# Designing a minibinder against phosphoglycerate mutase

The target is a bacterial phosphoglycerate mutase: MHLYCLRHGETTYNVAGLCNDDPGDPAFLTERGVQQAEAAAERLRAVTLERIFVSALPRTQQTAAIVNRYHDLPITVHAGLNDIRSGFNNRPVSDYFAATAHDPLHARVNGGESLLDHKRRVIHFLDWLRAQSLRHVLVIAHEETLRVFAAHARGLADPDHRRLSFANGEILEFDL

Our starting binder is: MSREGLSKREREREKEREQREYNRIHAALFLILFELRRRGKENSEEYKIAEELMKKVQEILENL

The two are predicted to dock like this:
Amino acid sequence: MHLYCLRHGETTYNVAGLCNDDPGDPAFLTERGVQQAEAAAERLRAVTLERIFVSALPRTQQTAAIVNRYHDLPITVHAGLNDIRSGFNNRPVSDYFAATAHDPLHARVNGGESLLDHKRRVIHFLDWLRAQSLRHVLVIAHEETLRVFAAHARGLADPDHRRLSFANGEILEFDL
Amino acid sequence: MSREGLSKREREREKEREQREYNRIHAALFLILFELRRRGKENSEEYKIAEELMKKVQEILENL
Repeated sequence: MHLYCLRHGETTYNVAGLCNDDPGDPAFLTERGVQQAEAAAERLRAVTLERIFVSALPRTQQTAAIVNRYHDLPITVHAGLNDIRSGFNNRPVSDYFAATAHDPLHARVNGGESLLDHKRRVIHFLDWLRAQSLRHVLVIAHEETLRVFAAHARGLADPDHRRLSFANGEILEFDL
Repeated sequence: MSREGLSKREREREKEREQREYNRIHAALFLILFELRRRGKENSEEYKIAEELMKKVQEILENL
């Protein structure tokens, strides 16, 4: 399977530096976020794709709405792709980092996921995806989700995947 | 004819068609909401109606 992974376009929560991990709280693509999704659509226009998967978070679905303009493919919502549940929804990202700094891989705060909990969920999604017998797939998800994909494909240890960084609208490719 | 008479393959194609239809509705609602925000109309009645419809469409897509 050849997998394309796209980080959703910039949202109002990205600009404000706030955690957004509740599907019920709509983050909205900024004008820049729309432009990033349009650039991704142009990059993917000539690429053969069979299916698009998105998280339950609205920002991935908004990005997919733009990216899918040339393919008109089925878009499947899969909660396994959801952003890490921080326990800090609508609060500064800096508060989340401060609260988890003592144990970055294992800390669970305010009923949230640890980084390892999130990794297990995303790896479970990858195993499910391999079983679907698809050849060319696009996934639109979140920076933490892309870290798990990249680290898994590259064989990186858990502390090392935290150092990876991906811009809004960035596309990665992997063979699974 | 009931869905019980359809093969697994036919049911999957029907689901995919329904997904594409709701994907198009979602895309249209997103563009409406985006344009209203650009015009500073986030507090308008039109925006509130479109936002509520968007939530319903997202729920339908999640449960397909």

Every structure here is modeled, so each effect on binding is a prediction rather than a measurement.

## The contacts at target Val77 and Phe28

We begin by changing binder glutamate 62 to methionine, where the glutamate only grazes target Val77. This variant is predicted to gain affinity. Met62 settles against target Ala56 and Val77, and these nonpolar neighbors probably prefer a greasy side chain to a charge. The variant becomes our template, the design we build on and compare against.

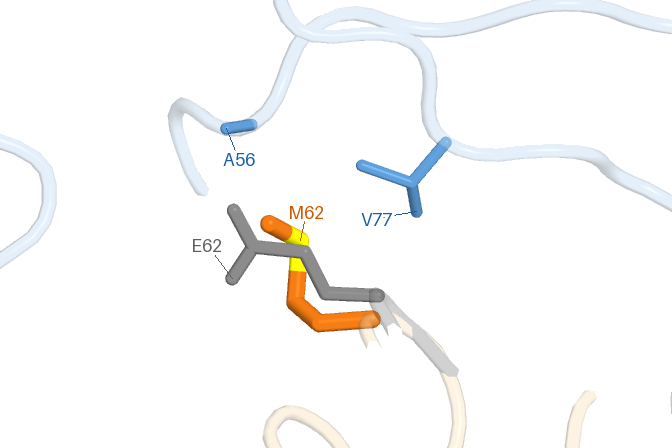
Glutamate 62 to methionine beside target Ala56 and Val77, with the old side chain gray, the new one orange and target residues blue. These views use one predicted model apiece and draw its polar contacts as dashes; some don't hold up in repeat predictions, and the text doesn't count them.

Now take arginine 37 to glutamine. The arginine lies against target Phe28. In the model, this variant is a far worse binder than the template. Gln37 hardly reaches the ring, and binder Gln19 loses contact with target Pro74. Arginine's length and flat, charged tip likely suit an aromatic partner. We keep it.

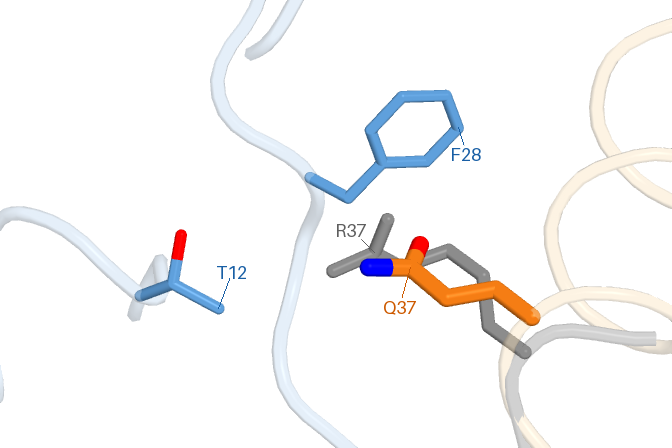
Arginine 37 to glutamine, with target Thr12 and Phe28.

## Along the first helix

Two replacements come together here: glutamate 16 to aspartate and phenylalanine 30 to isoleucine. The glutamate forms a salt bridge with target Arg51 and touches Pro74, while the phenylalanine covers target Leu29, Gln62 and Ile66. With this pair, the binder is expected to bind much less tightly, so the template stays. Asp16 preserves the glutamate's contacts, but Ile30 retains only Gln62, and binder Gln19 loses its hydrogen bond to target Thr76. The missing ring is the natural suspect, though neither replacement is tested alone.

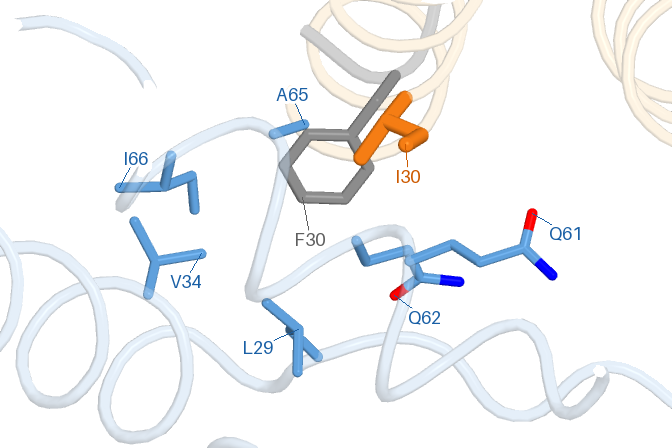
Phenylalanine 30 to isoleucine, with target Leu29, Gln62, Ile66 and their neighbors.

Next is glutamine 19 to tyrosine. The glutamine touches target Pro74 and hydrogen-bonds to Thr76. The model says this leaves the interface about as strong as before. Tyr19 leans on both residues without the hydrogen bond, while binder Met62 slips off target Ala56. Gains and losses may simply cancel, and we stay with the template.

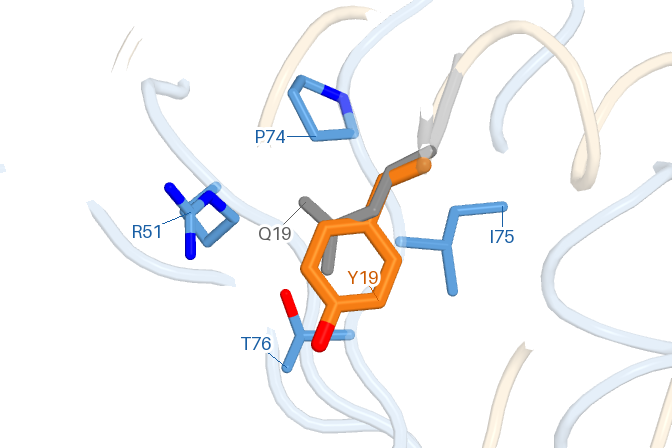
Glutamine 19 to tyrosine, near target Pro74 and Thr76.

Consider glutamate 16 to tyrosine together with methionine 62 to aspartate. The glutamate pairs with target Arg51, and the methionine rests on target Ala56 and Val77. Predicted binding strength is far lower than the template's, and we drop both. The model cannot place this binder reliably, so there are no new contacts to read. Removing a salt bridge and putting charge on a nonpolar patch could each contribute.

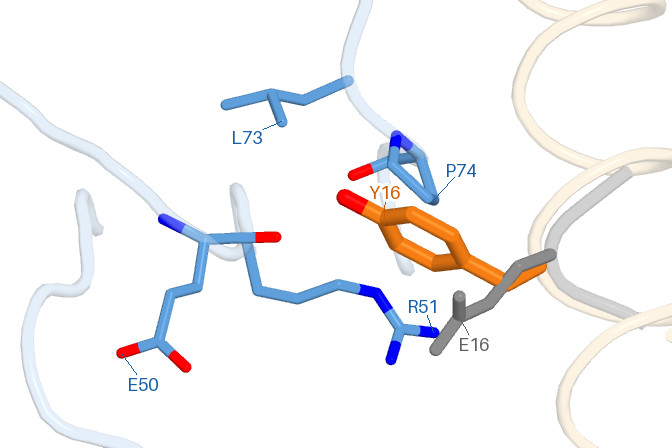
Glutamate 16 to tyrosine near target Arg51 and Pro74, with the variant laid onto the template's pose.

What about histidine 26 to alanine? The histidine sits against target Gln61. For this variant, we'd expect binding to be much weaker than the template's. Again no trustworthy pose emerges. A methyl group presumably cannot fill the space of the ring, so His26 stays.

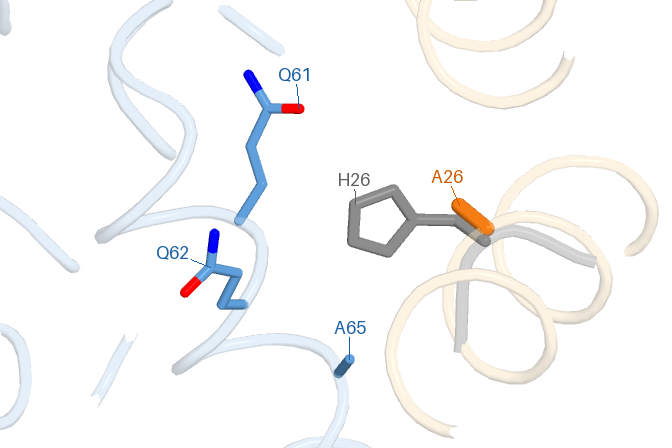
Histidine 26 to alanine, with target Gln61, Gln62 and Ala65.

## Around the target's Phe28 loop and Gln61

On the second helix, we change glutamate 51 to leucine and lysine 55 to methionine. Neither original residue makes lasting contact with the target. The variant is predicted to gain affinity, and it becomes the template. Leu51 meets target Pro26 and Phe28, and Met55 meets target Gly24 and Pro26. Binder His26, Met54 and Gln58 also pick up target Gln62, Phe28 and Pro58, respectively, although binder Gln19 leaves target Pro74 and binder Phe30 leaves target Leu29. Nonpolar side chains seem to suit this loop's rings, but the credit belongs to the pair.

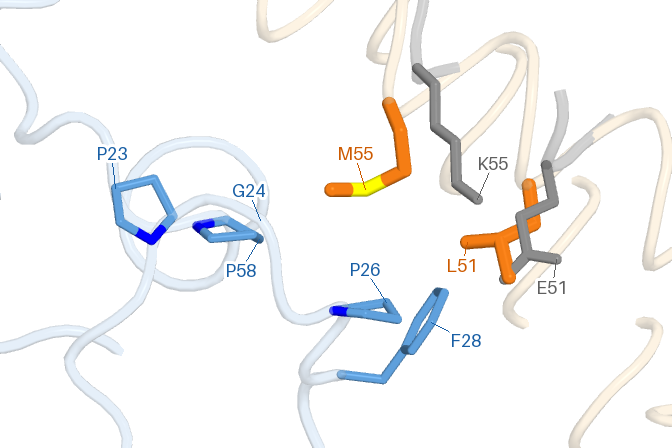
Glutamate 51 to leucine and lysine 55 to methionine, with target Gly24, Pro26 and Phe28.

We return to histidine 26 to alanine, now that the histidine touches both target Gln61 and Gln62. The modeled variant is a far worse binder than this template. Ala26 makes no persistent contact, which suggests that the added contacts on the second helix cannot substitute for the ring. We keep the histidine.

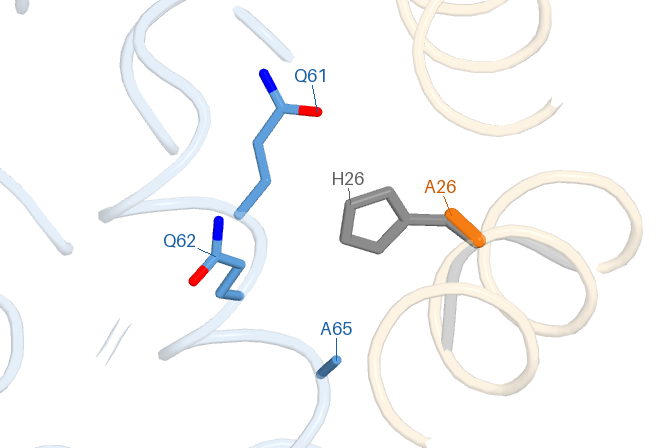
Histidine 26 to alanine in the updated template, facing target Gln61, Gln62 and Ala65.

Then comes tyrosine 47 to glutamate, where the tyrosine just brushes target Phe28. With this replacement, the binder is expected to bind less tightly, and Tyr47 stays. Glu47 has no stable partner on the target, and binder His26 loses target Gln62, though binder Gln19 regains target Pro74. The tyrosine may help arrange the side chains around Phe28, but its faint contact explains little.

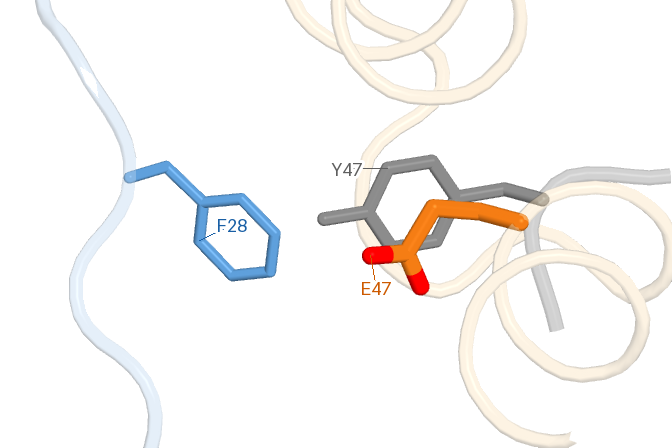
Tyrosine 47 to glutamate, beside target Phe28.

## From target Pro74 across to Pro58

Back on the first helix, we try glutamine 19 to isoleucine. In this template, the glutamine hydrogen-bonds to target Thr76. The model says the replacement strengthens the interface, so we carry it forward. Ile19 gives up that bond and nestles against target Pro74, while binder Gln58 gains hydrogen bonds to the backbone of target Pro23 and Ala56. Since tyrosine also touched Pro74 without a predicted gain, the compact shape may matter, or the benefit may come partly from those distant bonds.

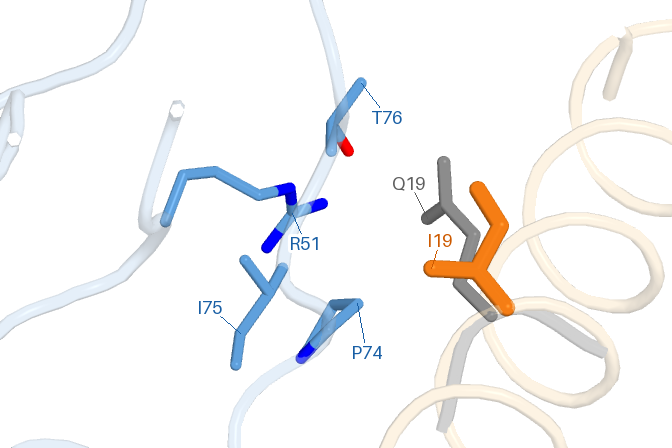
Glutamine 19 to isoleucine, near target Pro74 and Thr76.

Now we combine arginine 37 to glutamine with leucine 51 to serine. Both original residues touch target Phe28, and the leucine also reaches Pro26. Computed binding strength is lower than the template's, so neither is kept. Gln37 only skims target Thr12 and Phe28, Ser51 falls out of contact, and binder Gln58 loses its backbone hydrogen bonds. Less cover for Phe28 is a plausible cause, consistent with the earlier Gln37 variant, though the serine's share is unknown.

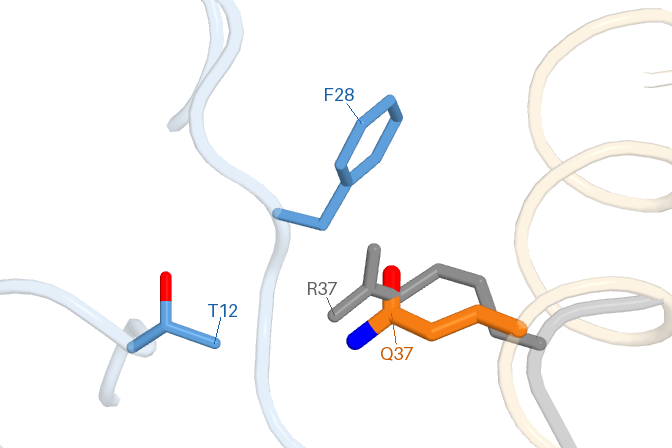
Arginine 37 to glutamine, shown with target Thr12 and Phe28.

Suppose we make arginine 37 to tyrosine and methionine 62 to phenylalanine. The arginine lies on target Phe28, the methionine on target Ala56 and Val77. We'd expect this variant to bind far more weakly than the template, which we retain. The model finds no convincing placement. A rigid ring may fit poorly where a flexible chain sat, but we cannot say at which position.

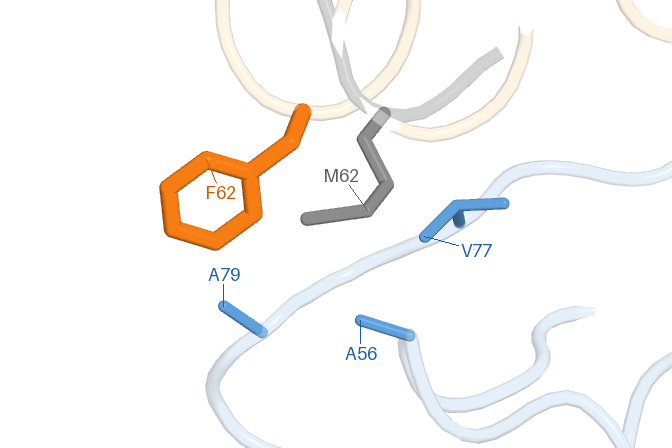
Methionine 62 to phenylalanine, with target Ala56, Val77 and Ala79.

The next variant pairs isoleucine 49 to lysine with glutamine 58 to leucine. The isoleucine has no regular target contact. The glutamine touches target Pro58 and Gln61 and hydrogen-bonds to the backbone of Pro23 and Ala56. This variant is predicted to gain affinity, and we adopt it as the template.

Leu58 keeps Pro58 and Gln61 without the hydrogen bonds, and Lys49 stays clear of the target. Binder Arg20 gains a hydrogen bond to the backbone of target Asp72, while binder Leu51 loses target Pro26. Leucine may be easier to bury than an amide, and lysine may suit an exposed position, but the contacts alone don't explain the gain.

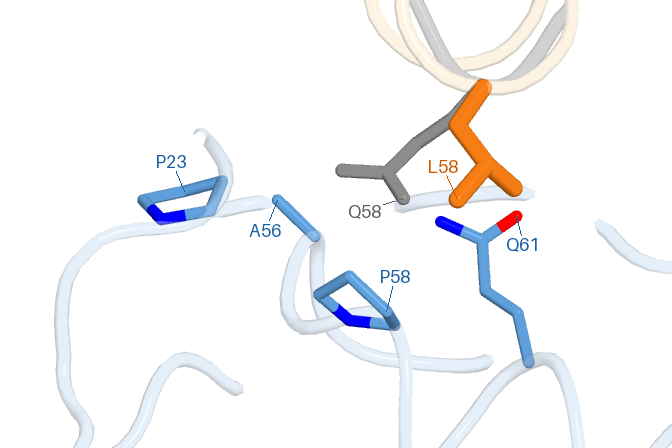
Glutamine 58 to leucine, with target Pro23, Ala56, Pro58 and Gln61.

## Between target Ile75 and Gln61

Here we change asparagine 23 to threonine and alanine 27 to valine. The asparagine rests on target Ile75 and hydrogen-bonds to its backbone, and the alanine lightly touches target Ala65. In the prediction, this is a far worse binder than the template, and we set it aside.

The whole pose shifts. Thr23 only grazes target Gln61, Ile75 and Val77, while Val27 presses on target Ala65. Binder Ile19 and His26 make new contacts, but binder Glu16 loses its salt bridge, and both Glu16 and Ile19 leave target Pro74. The lost backbone bond, the added bulk or both may displace the helix.

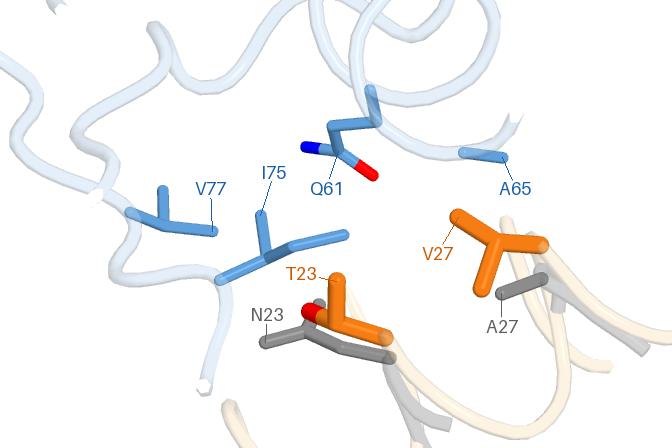
Asparagine 23 to threonine and alanine 27 to valine near target Gln61, Ala65, Ile75 and Val77, with the template laid onto the new pose.

Take leucine 61 to glutamine with methionine 62 to valine. The leucine brushes target Gln61 and Val77, and the methionine sits on target Ala56 and Val77. With these replacements, the binder is expected to bind less tightly, so the template stands. The new glutamine hydrogen-bonds to target Gln61, but Val62 scarcely reaches the methionine's partners. Binder Arg20 gains a salt bridge to target Asp72, while binder Glu16 and Arg24 lose theirs. Valine may be too short, although the glutamine could share the blame.

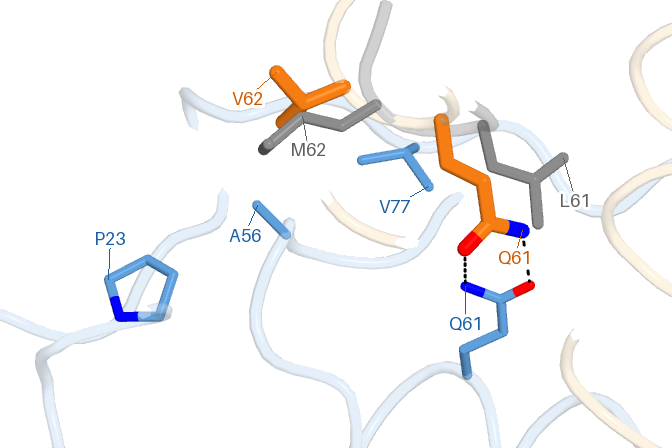
Leucine 61 to glutamine and methionine 62 to valine, with target Ala56, Gln61 and Val77.

Now try isoleucine 19 to valine with leucine 58 to phenylalanine. The isoleucine touches target Pro74, and the leucine touches target Pro58 and Gln61. The model says this weakens the interface, and we keep neither. Both new residues hold the same partners, while a salt bridge between binder Arg38 and target Glu31 disappears. Fit may be subtly poorer at either position, but the local contacts give no clear reason.

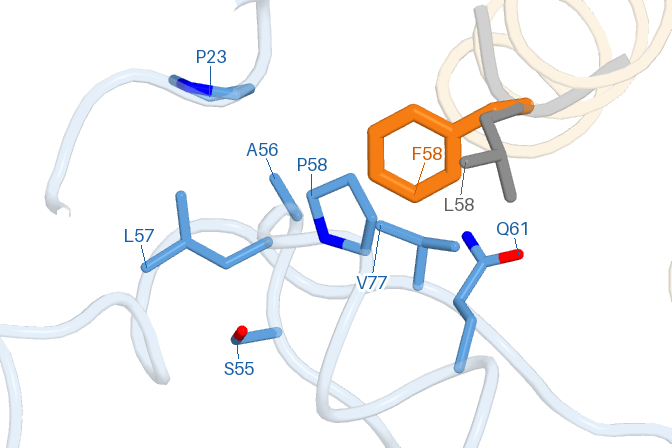
Leucine 58 to phenylalanine, with target Pro58, Gln61 and surrounding residues.

## What this target wants from a binder

The best design carries Ile19, Lys49, Leu51, Met55, Leu58 and Met62. It is predicted to bind far better than the start, with a confidently modeled interface.

Its sequence is: MSREGLSKREREREKEREIREYNRIHAALFLILFELRRRGKENSEEYKKALELMMKVLEILMNL

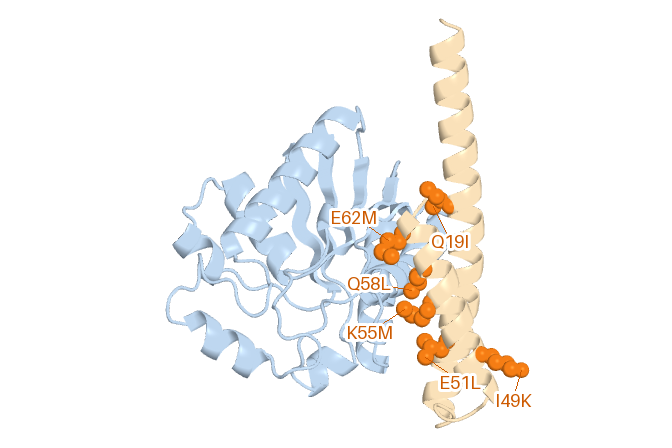
The final complex, with the target pale blue, the binder pale orange and side chains that differ from the start as orange spheres.

On the binder's first helix, the predictions favor His26 against target Gln61 and Gln62, long Arg37 against target Phe28, and nonpolar Ile19 on target Pro74. These are the clearest preferences, because each position is tested alone. Variants with paired replacements also support binder Phe30 against target Gln62 and Ile66, Asn23 bonding to the backbone of target Ile75, and a small residue at 27. Binder Glu16, Arg24 and Arg38 supply charges complementary to target Arg51, Asp72 and Glu31.

On the second helix, the predictions favor nonpolar, nonaromatic side chains at the interface: Leu51 and Met55 on the target's loop from Gly24 to Phe28, Leu58 on target Pro58, and Met62 on target Ala56 and Val77.

They argue against alanine at binder position 26, glutamine at 37, and acidic residues at 47 or 62. More tentatively, they discourage shortening the side chain at 51 or 62 and introducing rings at 37, 58 or 62.